User: This site on the target mixes greasy side chains with positively charged ones, beside a histidine. A binder has to cover the grease without burying unpaired charge. The target is the glucose-specific EIIA component of the PTS system from Salinimonas, and the binder is a 66-residue minibinder.
Target sequence: MSASSRLIEIPSPVSGKLCTDTHKSAMYQALFEGSVILNVTGSQLFAPFDGYLSHIDKLNYSLRFTCSNGLQFWFRIGEEAGSLHAQGCDVAHAVGKKVKKGTQLMQFNPTLLKQGGTLTAMIIVVNGAKLKRIDIKKARQYLALEDSLFTLEI
Starting binder sequence: MSLEDLLSFDEDFEEVLNDPEFMKFLMEFLKELERGGISPSSLKKNFKKSVYKFYKEYKKEKRLRR

This is the structural model for those sequences.
């Protein structure tokens, strides 16, 4: 089966609208094959595939998530630094606990985290450079778990 | 090999290397990535071209805001 490829659809882990406005988001896009920044419209982050949390950094509102198929994601909520000492965020599972697609990974308070601005979510395919192909499913907005965010070819 | 080792000399990248304010930003960003467990194999191929394009836009935007 060496000639066949598999396309994997990855739904958005968070509800939001496509954002390209920040200098920091542009740096992520310069460094990684798969990165998307969303202006958040929901309050929950979900597992986009079966897997487990591989790292939690509450002070930076960030999670690493390893999927059972080997995909690795980095999720980050909000602007870096100056955060409220991890306030407004609750991570639902311990590192290493296996979860199913659709499991809530984090609940956050968007009103608190916005602090007079916008709240962004960063979604990065950490091992995207090892994939045959990454397509970002461009749309103006995404509903968590319902709208596809990536089409990946392994 | 560290992410900083990837910043070796290149003709197009020389301009970036000679901007200390931007290099401070870039080095801090790469250190943050390393703390998050990002290895050189996670970065896109020819990422220096992409960083150079970003740098040129960053310089334009910074000058327009003056």
How does the starting binder handle that mix?

Reply: With two helices. Every structure and every outcome discussed here is computed; none is measured. In the model, the binder's third helix sets Phe22, Phe25, Leu26 and Phe29 against the target's Met27, while its Glu32 forms salt bridges with the target's Lys24 and Arg76. The binder's Leu33 and Ile38 cover the target's Phe32 and Trp74. On the fourth helix, the binder's Leu43, Lys44 and Phe47 meet the target's Leu31, Ser42 bonds to the backbone of the target's Val126, and Phe54 and Glu61 reach the target's His23. This is the first parent sequence.

User: Round one is p.Leu26Met/p.Ser41Pro/p.Leu43Phe/p.Phe47Leu. Which describes it better: a stronger predicted binder than the parent sequence, or a weaker one?

Reply: A weaker one, by prediction, so the parent sequence stays. Leu26 lies on the target's Met27, Leu43 on the target's Leu31 and Phe32, and Phe47 on Leu31; Ser41 only grazes Ala129 and Lys130. The variant's own placement is too uncertain to read new contacts. One likely problem is proline, which fits poorly inside a helix, but the four replacements can't be separated.

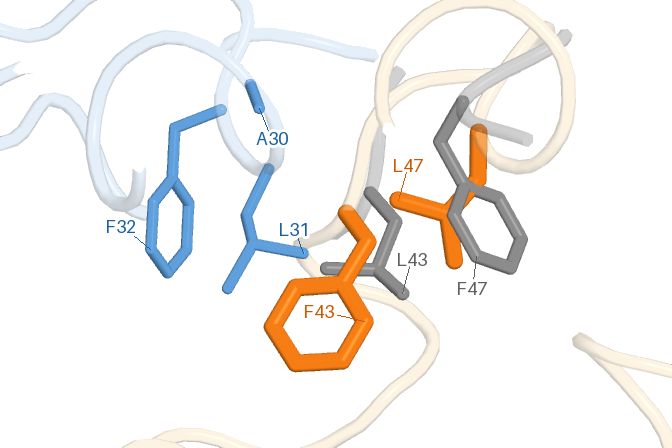
Close-up of p.Leu43Phe and p.Phe47Leu, with the old side chains gray, the new ones orange, and the target's Ala30, Leu31 and Phe32 blue. Throughout, dashed lines are the polar contacts of just the one model drawn; the text goes by what most predictions agree on, which may be fewer bonds.

User: Next is p.Glu57Gln/p.Tyr58Phe, near the end of the fourth helix. Does this variant lose predicted affinity?

Reply: No, it is predicted to gain affinity, and it becomes the parent sequence. Tyr58 merely grazes the target's His23, whereas Phe58 rests firmly against it, and the binder's Phe25 now reaches His23 too. Residue 57 has no lasting contact before or after. Losing the polar hydroxyl may suit packing against the histidine ring, though the pair is tested only together.

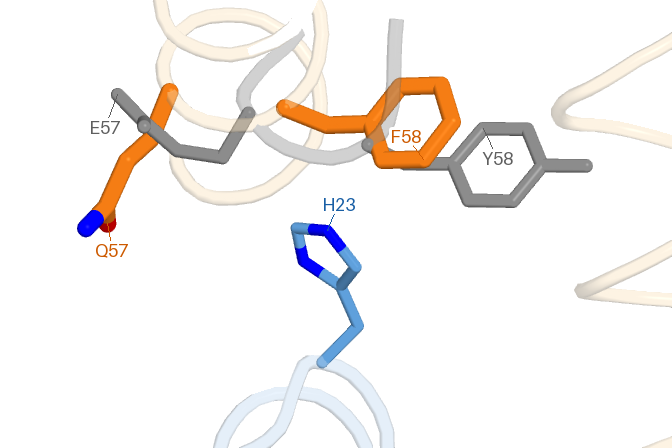
Close-up of p.Tyr58Phe and p.Glu57Gln beside the target's His23.

User: Now p.Lys44Arg/p.Arg65Met. If it were built, would it be expected to beat the parent sequence?

Reply: Probably not; the prediction puts it far short, and the parent sequence is kept. Arg44 still bonds to the backbone of the target's Gln29 and Leu31, and even adds a salt bridge with the target's Glu33, but it no longer lies against Ala30. Met65 gives up a faint touch on His23, and the binder's Phe25 loses His23 as well. These modest changes don't explain so large a drop.

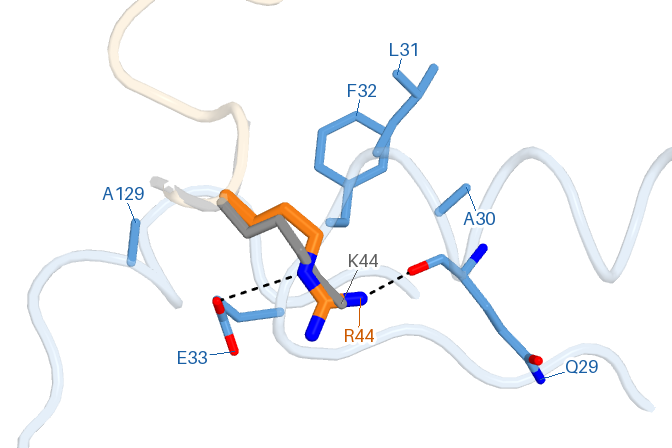
Close-up of p.Lys44Arg with the target's Gln29, Ala30, Leu31, Phe32, Glu33 and Ala129.

User: The following round is p.Phe25Lys/p.Leu43Val. Is it a stronger predicted binder or a weaker one?

Reply: Much weaker, according to the model, so nothing is carried forward. In the parent sequence, Phe25 covers the target's His23 and Met27, and Leu43 covers the target's Leu31 and Phe32. The variant's pose isn't dependable enough to show what replaces those contacts. A plausible reason is that Lys25 puts a charge where an aromatic ring had covered a greasy methionine; Val43 is also smaller than leucine, and its share is unknown.

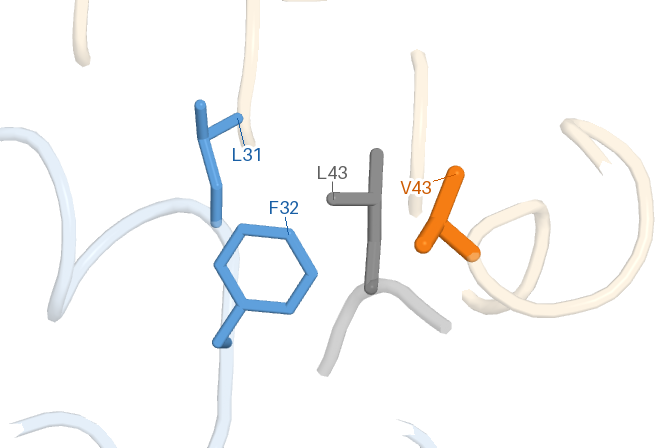
Close-up of p.Leu43Val facing the target's Leu31 and Phe32.

User: Take p.Glu32Thr/p.Ser42Lys. Does it lose predicted affinity?

Reply: Yes, a great deal is predicted to be lost, and the parent sequence remains. Glu32 pairs with two positive residues of the target, Lys24 and Arg76, while the side chain of Ser42 bonds to the backbone of Val126. No reliable placement is available for Thr32 or Lys42. Threonine has no charge to offer the target's lysine and arginine, which probably hurts, but the effect of Lys42 isn't isolated.

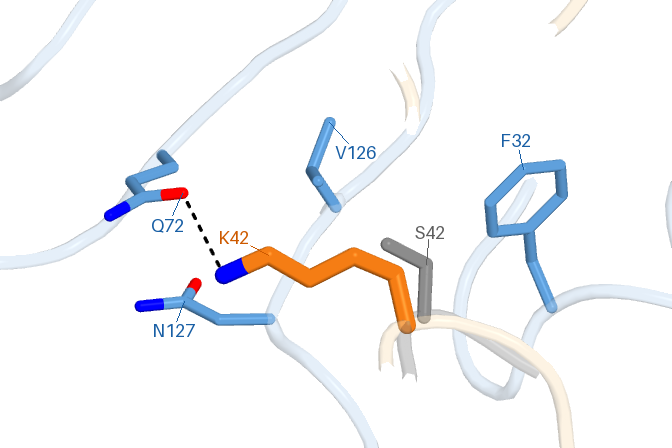
Close-up of p.Ser42Lys near the target's Phe32, Gln72, Val126 and Asn127.

User: Then p.Lys45Arg/p.Glu61Lys. Would that be expected to beat the parent sequence?

Reply: Probably not; it is predicted to fall plainly short, and it is set aside. Lys45 lightly touches the target's Glu33, and Arg45 loses even that. Residue 61 grazes the target's His23 both before and after. The contacts therefore say little. Turning an acid into a base close to the target's His23 and Lys24 may be unfavorable, but that is only an inference.

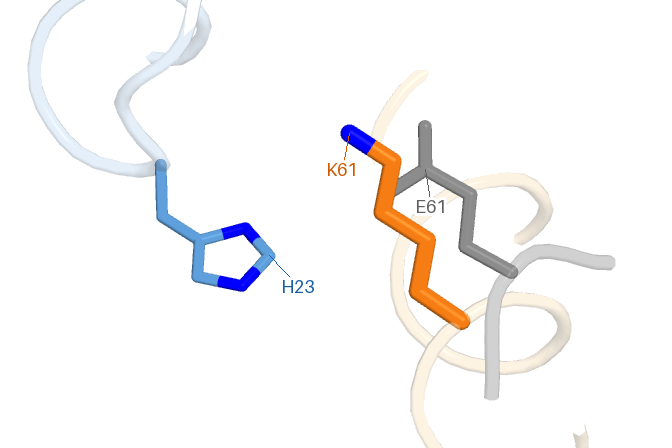
Close-up of p.Glu61Lys beside the target's His23.

User: Here four replacements come together: p.Ser39Asp/p.Ser42Lys/p.Lys44Pro/p.Ser50Ala. Stronger or weaker, by prediction?

Reply: Much weaker, as modelled, so the parent sequence holds. Ser39 has no lasting contact, Ser42 bonds to the target's Val126 backbone, and Ser50 sits on the target's Ala30. Lys44 bonds to the backbone of Gln29 and, through its own backbone, to Leu31. The variant's pose is unreliable. Proline probably disturbs both the helix and that backbone pairing, but the result belongs to all four replacements, and Ala50 can't be judged from it.

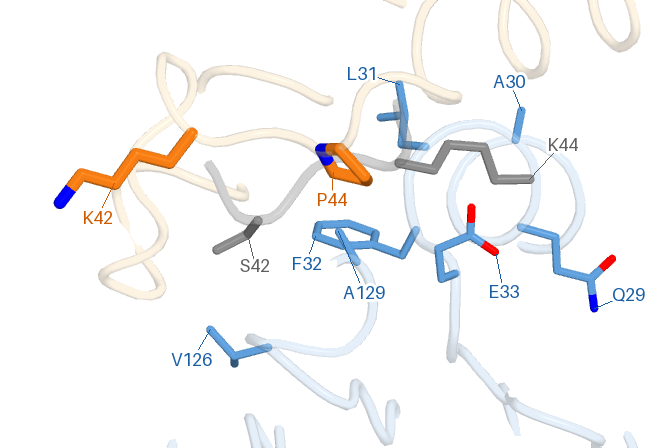
Close-up of p.Lys44Pro and p.Ser42Lys, the variant laid onto the earlier design's pose, with the target's Gln29, Ala30, Leu31, Phe32, Glu33, Val126 and Ala129.

User: Next, p.Phe22Tyr/p.Arg65Leu. Does the variant lose predicted affinity?

Reply: Yes, by a wide margin in the prediction, and the parent sequence is unchanged. Phe22 lies on the target's Met27, and Arg65 just brushes His23; where Tyr22 and Leu65 settle is unclear. Tyrosine adds a polar hydroxyl to a ring facing a greasy methionine, which may be unwelcome. The loss of arginine's charge at position 65 could also matter.

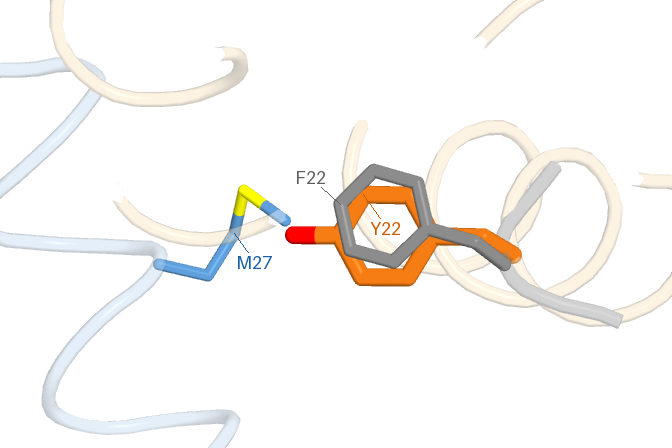
Close-up of p.Phe22Tyr, the variant laid onto the earlier design's pose, near the target's Met27.

User: What about p.Ile38Glu/p.Lys45Glu? If built, would it be expected to beat the parent sequence?

Reply: Most likely not; it is predicted to fall far behind, so neither replacement is kept. Ile38 fills a greasy spot formed by the target's Phe32, Trp74 and Val126, and Lys45 lightly touches the target's Glu33. The new contacts can't be read with confidence. The likeliest cost is a charged Glu38 in that greasy spot, although Glu45 comes along with it and isn't tested alone.

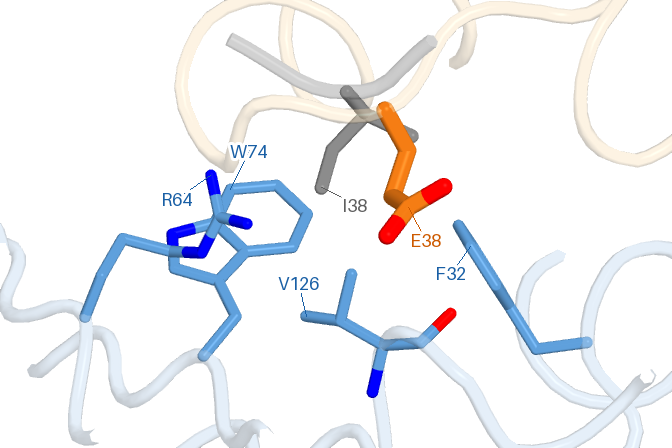
Close-up of p.Ile38Glu, the variant laid onto the earlier design's pose, with the target's Phe32, Arg64, Trp74 and Val126.

User: Now p.Glu32Val/p.Phe47Leu. A stronger predicted binder, or a weaker one?

Reply: A weaker one, by a plain margin in the model, so the parent sequence stays. Val32 gains the target's Trp74 but gives up the salt bridges to Lys24 and Arg76. Leu47 still covers the target's Leu31, as Phe47 does. The binder's Arg35 picks up His55 and Asp57, yet Phe25 and Phe54 let go of His23, and Phe29 leaves Lys24. Losing the acid between two positive residues is the probable cost.

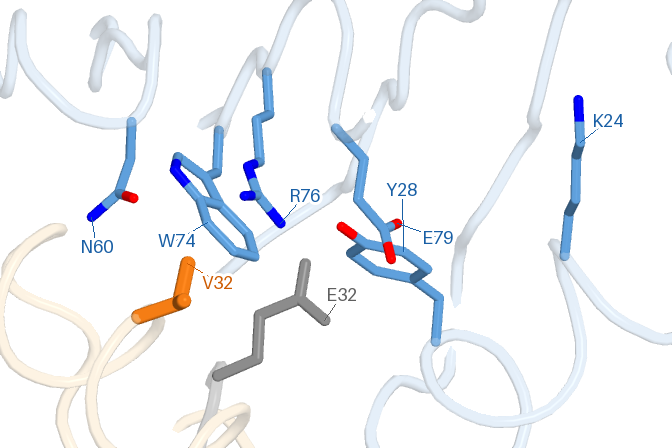
Close-up of p.Glu32Val with the target's Lys24, Tyr28, Asn60, Trp74, Arg76 and Glu79.

User: Then p.Leu43Val/p.Phe47Met. Does it lose predicted affinity?

Reply: Yes, the predicted loss is large, and the parent sequence carries on. Both old side chains cover the target's Leu31, and Leu43 also covers Phe32. The variant's placement is not trustworthy. Valine is smaller than leucine and may cover less of that greasy surface, while Met47 gives up an aromatic ring. The round doesn't tell these two effects apart.

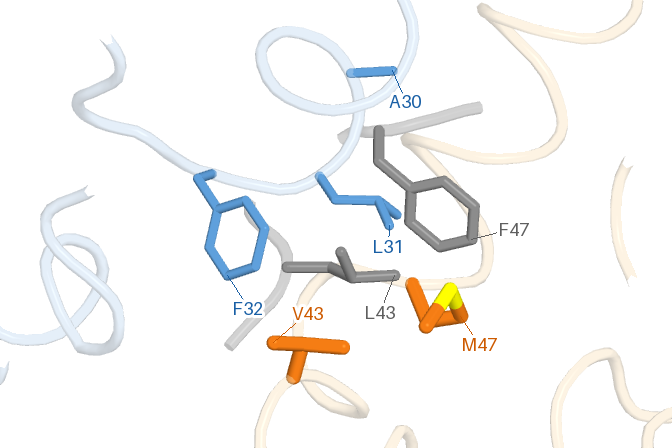
Close-up of p.Leu43Val and p.Phe47Met near the target's Ala30, Leu31 and Phe32.

User: Consider p.Phe29Trp/p.Glu61Asp. Would it be expected to beat the parent sequence?

Reply: Probably not; the model ranks it far lower, and it is dropped. Phe29 touches four target residues, Lys24, Met27, Tyr28 and Leu31, while Glu61 only grazes His23. The new pose is too doubtful to compare. Tryptophan is bulkier than phenylalanine and may not fit among so many neighbors. Asp61 keeps its charge on a shorter side chain, and its part is unknown.

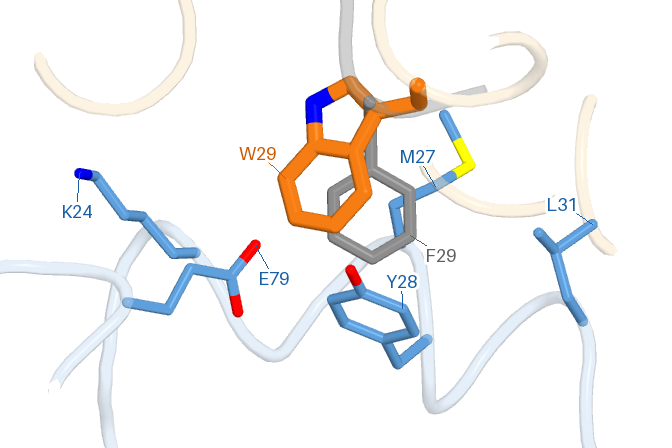
Close-up of p.Phe29Trp with the target's Lys24, Met27, Tyr28, Leu31 and Glu79.

User: Next is p.Glu32Leu/p.Gly36Phe. Stronger or weaker, by prediction?

Reply: Weaker, and plainly so in the prediction; the parent sequence is retained. Phe36 gains a lot of contact, with the target's His55, Asp57, Asn60, Ser62 and Trp74, and its backbone bonds to Arg64. But Leu32 loses both salt bridges and barely meets Asn60 and Arg76. The binder's Phe25 and Phe54 also lose His23, and Phe29 loses Lys24. The added aromatic surface apparently doesn't repay the lost charge pairing and shifted contacts.

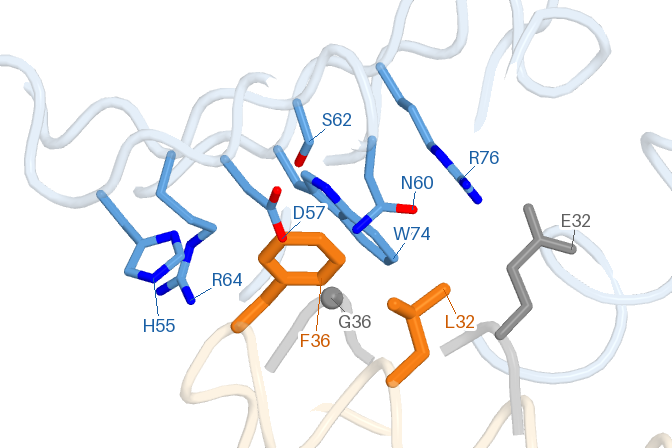
Close-up of p.Gly36Phe and p.Glu32Leu with the target's His55, Asp57, Asn60, Ser62, Arg64, Trp74 and Arg76.

User: And p.Ile38Gln/p.Phe54Leu: does that lose predicted affinity?

Reply: Yes, heavily, as the model has it, so the parent sequence is untouched. Ile38 sits among the target's Phe32, Trp74 and Val126, and Phe54 lies on the target's His23, Ala26 and Met27. The replacements can't be placed reliably. Gln38 brings a polar group to a greasy spot, a reasonable suspect, but Leu54 changes a second contact at the same time.

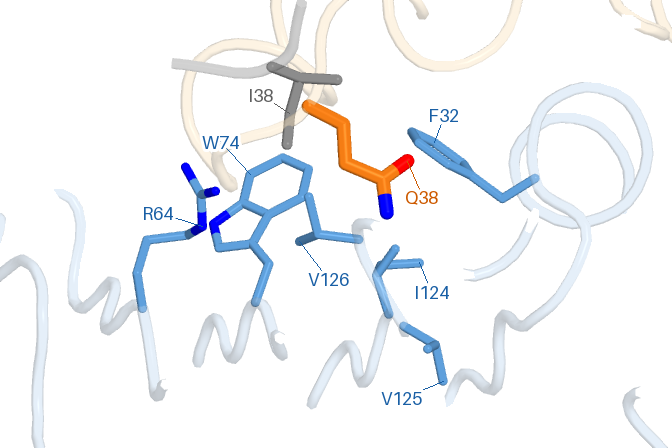
Close-up of p.Ile38Gln, the variant laid onto the earlier design's pose, with the target's Phe32, Arg64, Trp74, Ile124, Val125 and Val126.

User: Another set of four: p.Glu34Gln/p.Ser39Asp/p.Ser42Lys/p.Lys44Arg. If built, would it be expected to come out ahead?

Reply: Probably not; it is predicted to trail by a long way, and the parent sequence stands. Glu34 and Ser39 have no lasting contact with the target. Ser42 and Lys44 do, bonding to the backbone of Val126 and of Gln29 and Leu31. The variant's pose is uncertain. Lys42 replaces a small polar side chain with a long charged one beside the target's valine, which may be a poor match, but no single replacement can be blamed.

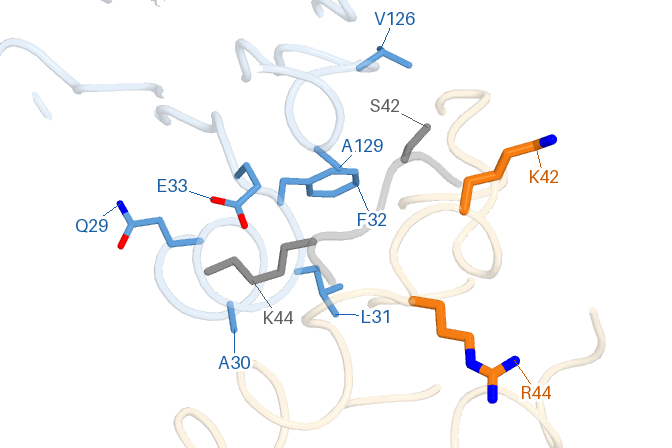
Close-up of p.Lys44Arg and p.Ser42Lys, the variant laid onto the earlier design's pose, with the target's Gln29, Ala30, Leu31, Phe32, Glu33, Val126 and Ala129.

User: Now p.Ser50Ala/p.Phe54Gly, both on the fourth helix. Is this a stronger predicted binder or a weaker one?

Reply: Much stronger, by prediction, and it becomes the new parent sequence. Ala50 now lies on the target's Met27 and Leu31, where Ser50 touched Ala30. Gly54 only skims the His23, Ala26 and Met27 that Phe54 covered. Elsewhere the binder's Leu33 gains Tyr28, Arg35 bonds to Asn60, and Gln57 bonds to the backbone of Asp21. There are losses too: Phe22 leaves Met27, Phe29 leaves Lys24, and Ser42 loses its Val126 bond. Perhaps less bulk lets the helix sit better, but the two replacements are not separated.

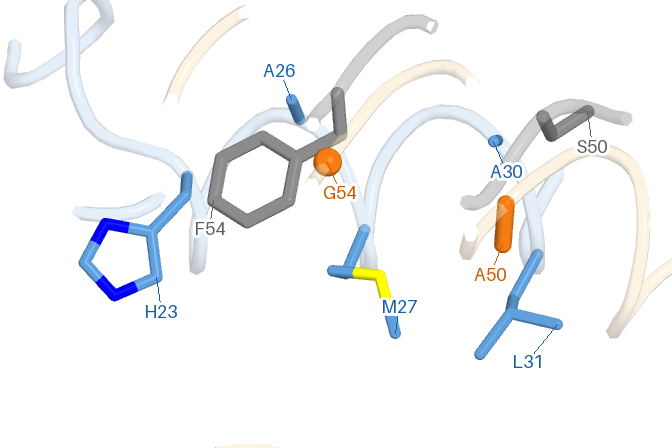
Close-up of p.Phe54Gly and p.Ser50Ala, the old binder laid onto the new pose, with the target's His23, Ala26, Met27, Ala30 and Leu31.

User: Then p.Leu3Val/p.Ser8Gly/p.Leu17Arg/p.Lys45Glu. Does it lose predicted affinity?

Reply: No, it is predicted to gain, by a plain margin, and all four replacements are carried forward. None of these residues has a lasting contact with the target, before or after. The only new contact is the binder's Phe22 against the target's His23. That hardly accounts for the gain, so its cause remains open.

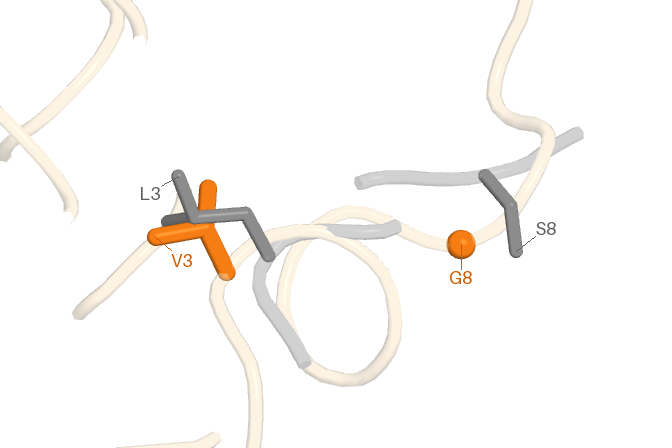
Close-up of p.Leu3Val and p.Ser8Gly, with no target residue close enough to be drawn.

User: Next, p.Glu32Gly/p.Arg35Phe/p.Gly54Met/p.Glu61Gln. Would it be expected to beat the parent sequence?

Reply: Probably not; the prediction drops it far below, and the parent sequence remains. Glu32 pairs with the target's Lys24 and Arg76 and bonds to Tyr28; Gly32 does neither. Phe35 relieves a like-charge approach to Arg76 and gains Asn60, and Met54 covers His23 and Met27. Gln61 keeps a bond to His23 but loses Thr22. Meanwhile the binder's Phe22, Phe25 and Leu26 lose contacts. The missing acid is a likely cost, though not an isolated one.

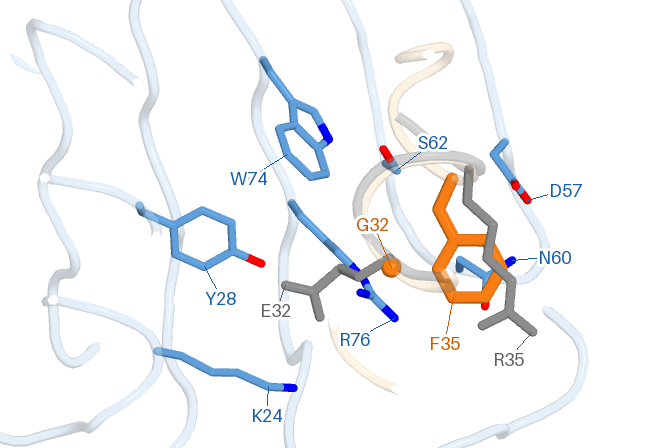
Close-up of p.Arg35Phe and p.Glu32Gly with the target's Lys24, Tyr28, Asp57, Asn60, Ser62, Trp74 and Arg76.

User: And p.Met1Ser/p.Asn46Lys: stronger, or weaker?

Reply: Neither; it is predicted to bind about equally well, so the parent sequence is not replaced. Residue 1 has no lasting contact. Asn46 only brushes the target's Leu31, while Lys46 forms a salt bridge with Glu33, and the binder's Leu33 gains Leu31. Freeing both charges from water may cancel much of what the new pairing offers.

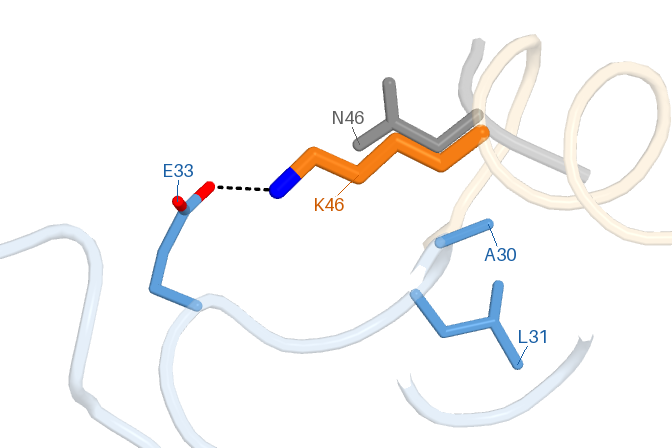
Close-up of p.Asn46Lys with the target's Ala30, Leu31 and Glu33.

User: So which sequence ends up as the best?

Reply: The parent sequence that already carries p.Glu57Gln/p.Tyr58Phe, p.Ser50Ala/p.Phe54Gly and p.Leu3Val/p.Ser8Gly/p.Leu17Arg/p.Lys45Glu. It is predicted to be a far stronger binder than the starting design.
Best design sequence: MSVEDLLGFDEDFEEVRNDPEFMKFLMEFLKELERGGISPSSLKENFKKAVYKGYKQFKKEKRLRR

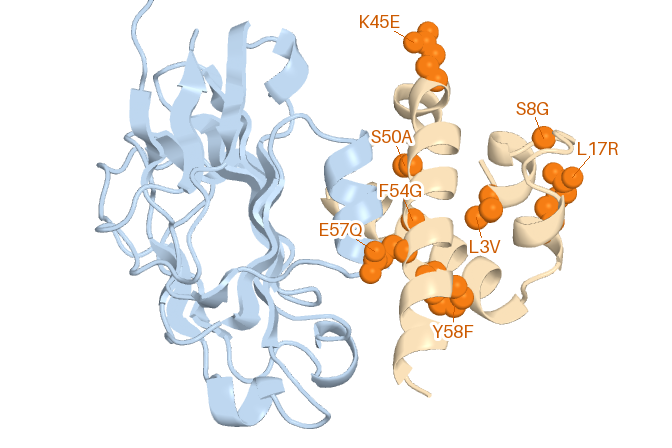
The whole final complex, with the target pale blue, the binder pale orange, and the side chains that differ from the start shown as orange spheres.

User: What does this target want from a binder, then?

Reply: The predictions favor a greasy third helix with one well-placed acid. Phe22, Phe25, Leu26 and Phe29 of the binder cover the target's His23, Met27, Tyr28 and Leu31, and every variant that alters one of them ranks lower, always with other replacements present. Position 32 wants a glutamate, facing the target's Lys24 and Arg76: threonine, valine, leucine and glycine all appear in weaker variants.

Position 38 wants a greasy side chain against Phe32, Trp74 and Val126; variants with glutamate or glutamine there fall far behind. Leu43 is best kept, since variants with phenylalanine or valine do worse. Gly36 also looks worth keeping, because a large ring there adds contacts without a predicted gain.

On the fourth helix, small residues at 50 and 54 are favored together near Met27, while variants with leucine or methionine at 54 do poorly. Farther along, Gln57, Phe58 and Glu61 suit the surface around Asp21, Thr22 and His23.

The predictions advise against lysine at 42, proline at 44, and trading the acid at 32 for extra greasy contact. Since nearly every lesson comes from combined replacements, each is a lead to test singly, not a settled rule.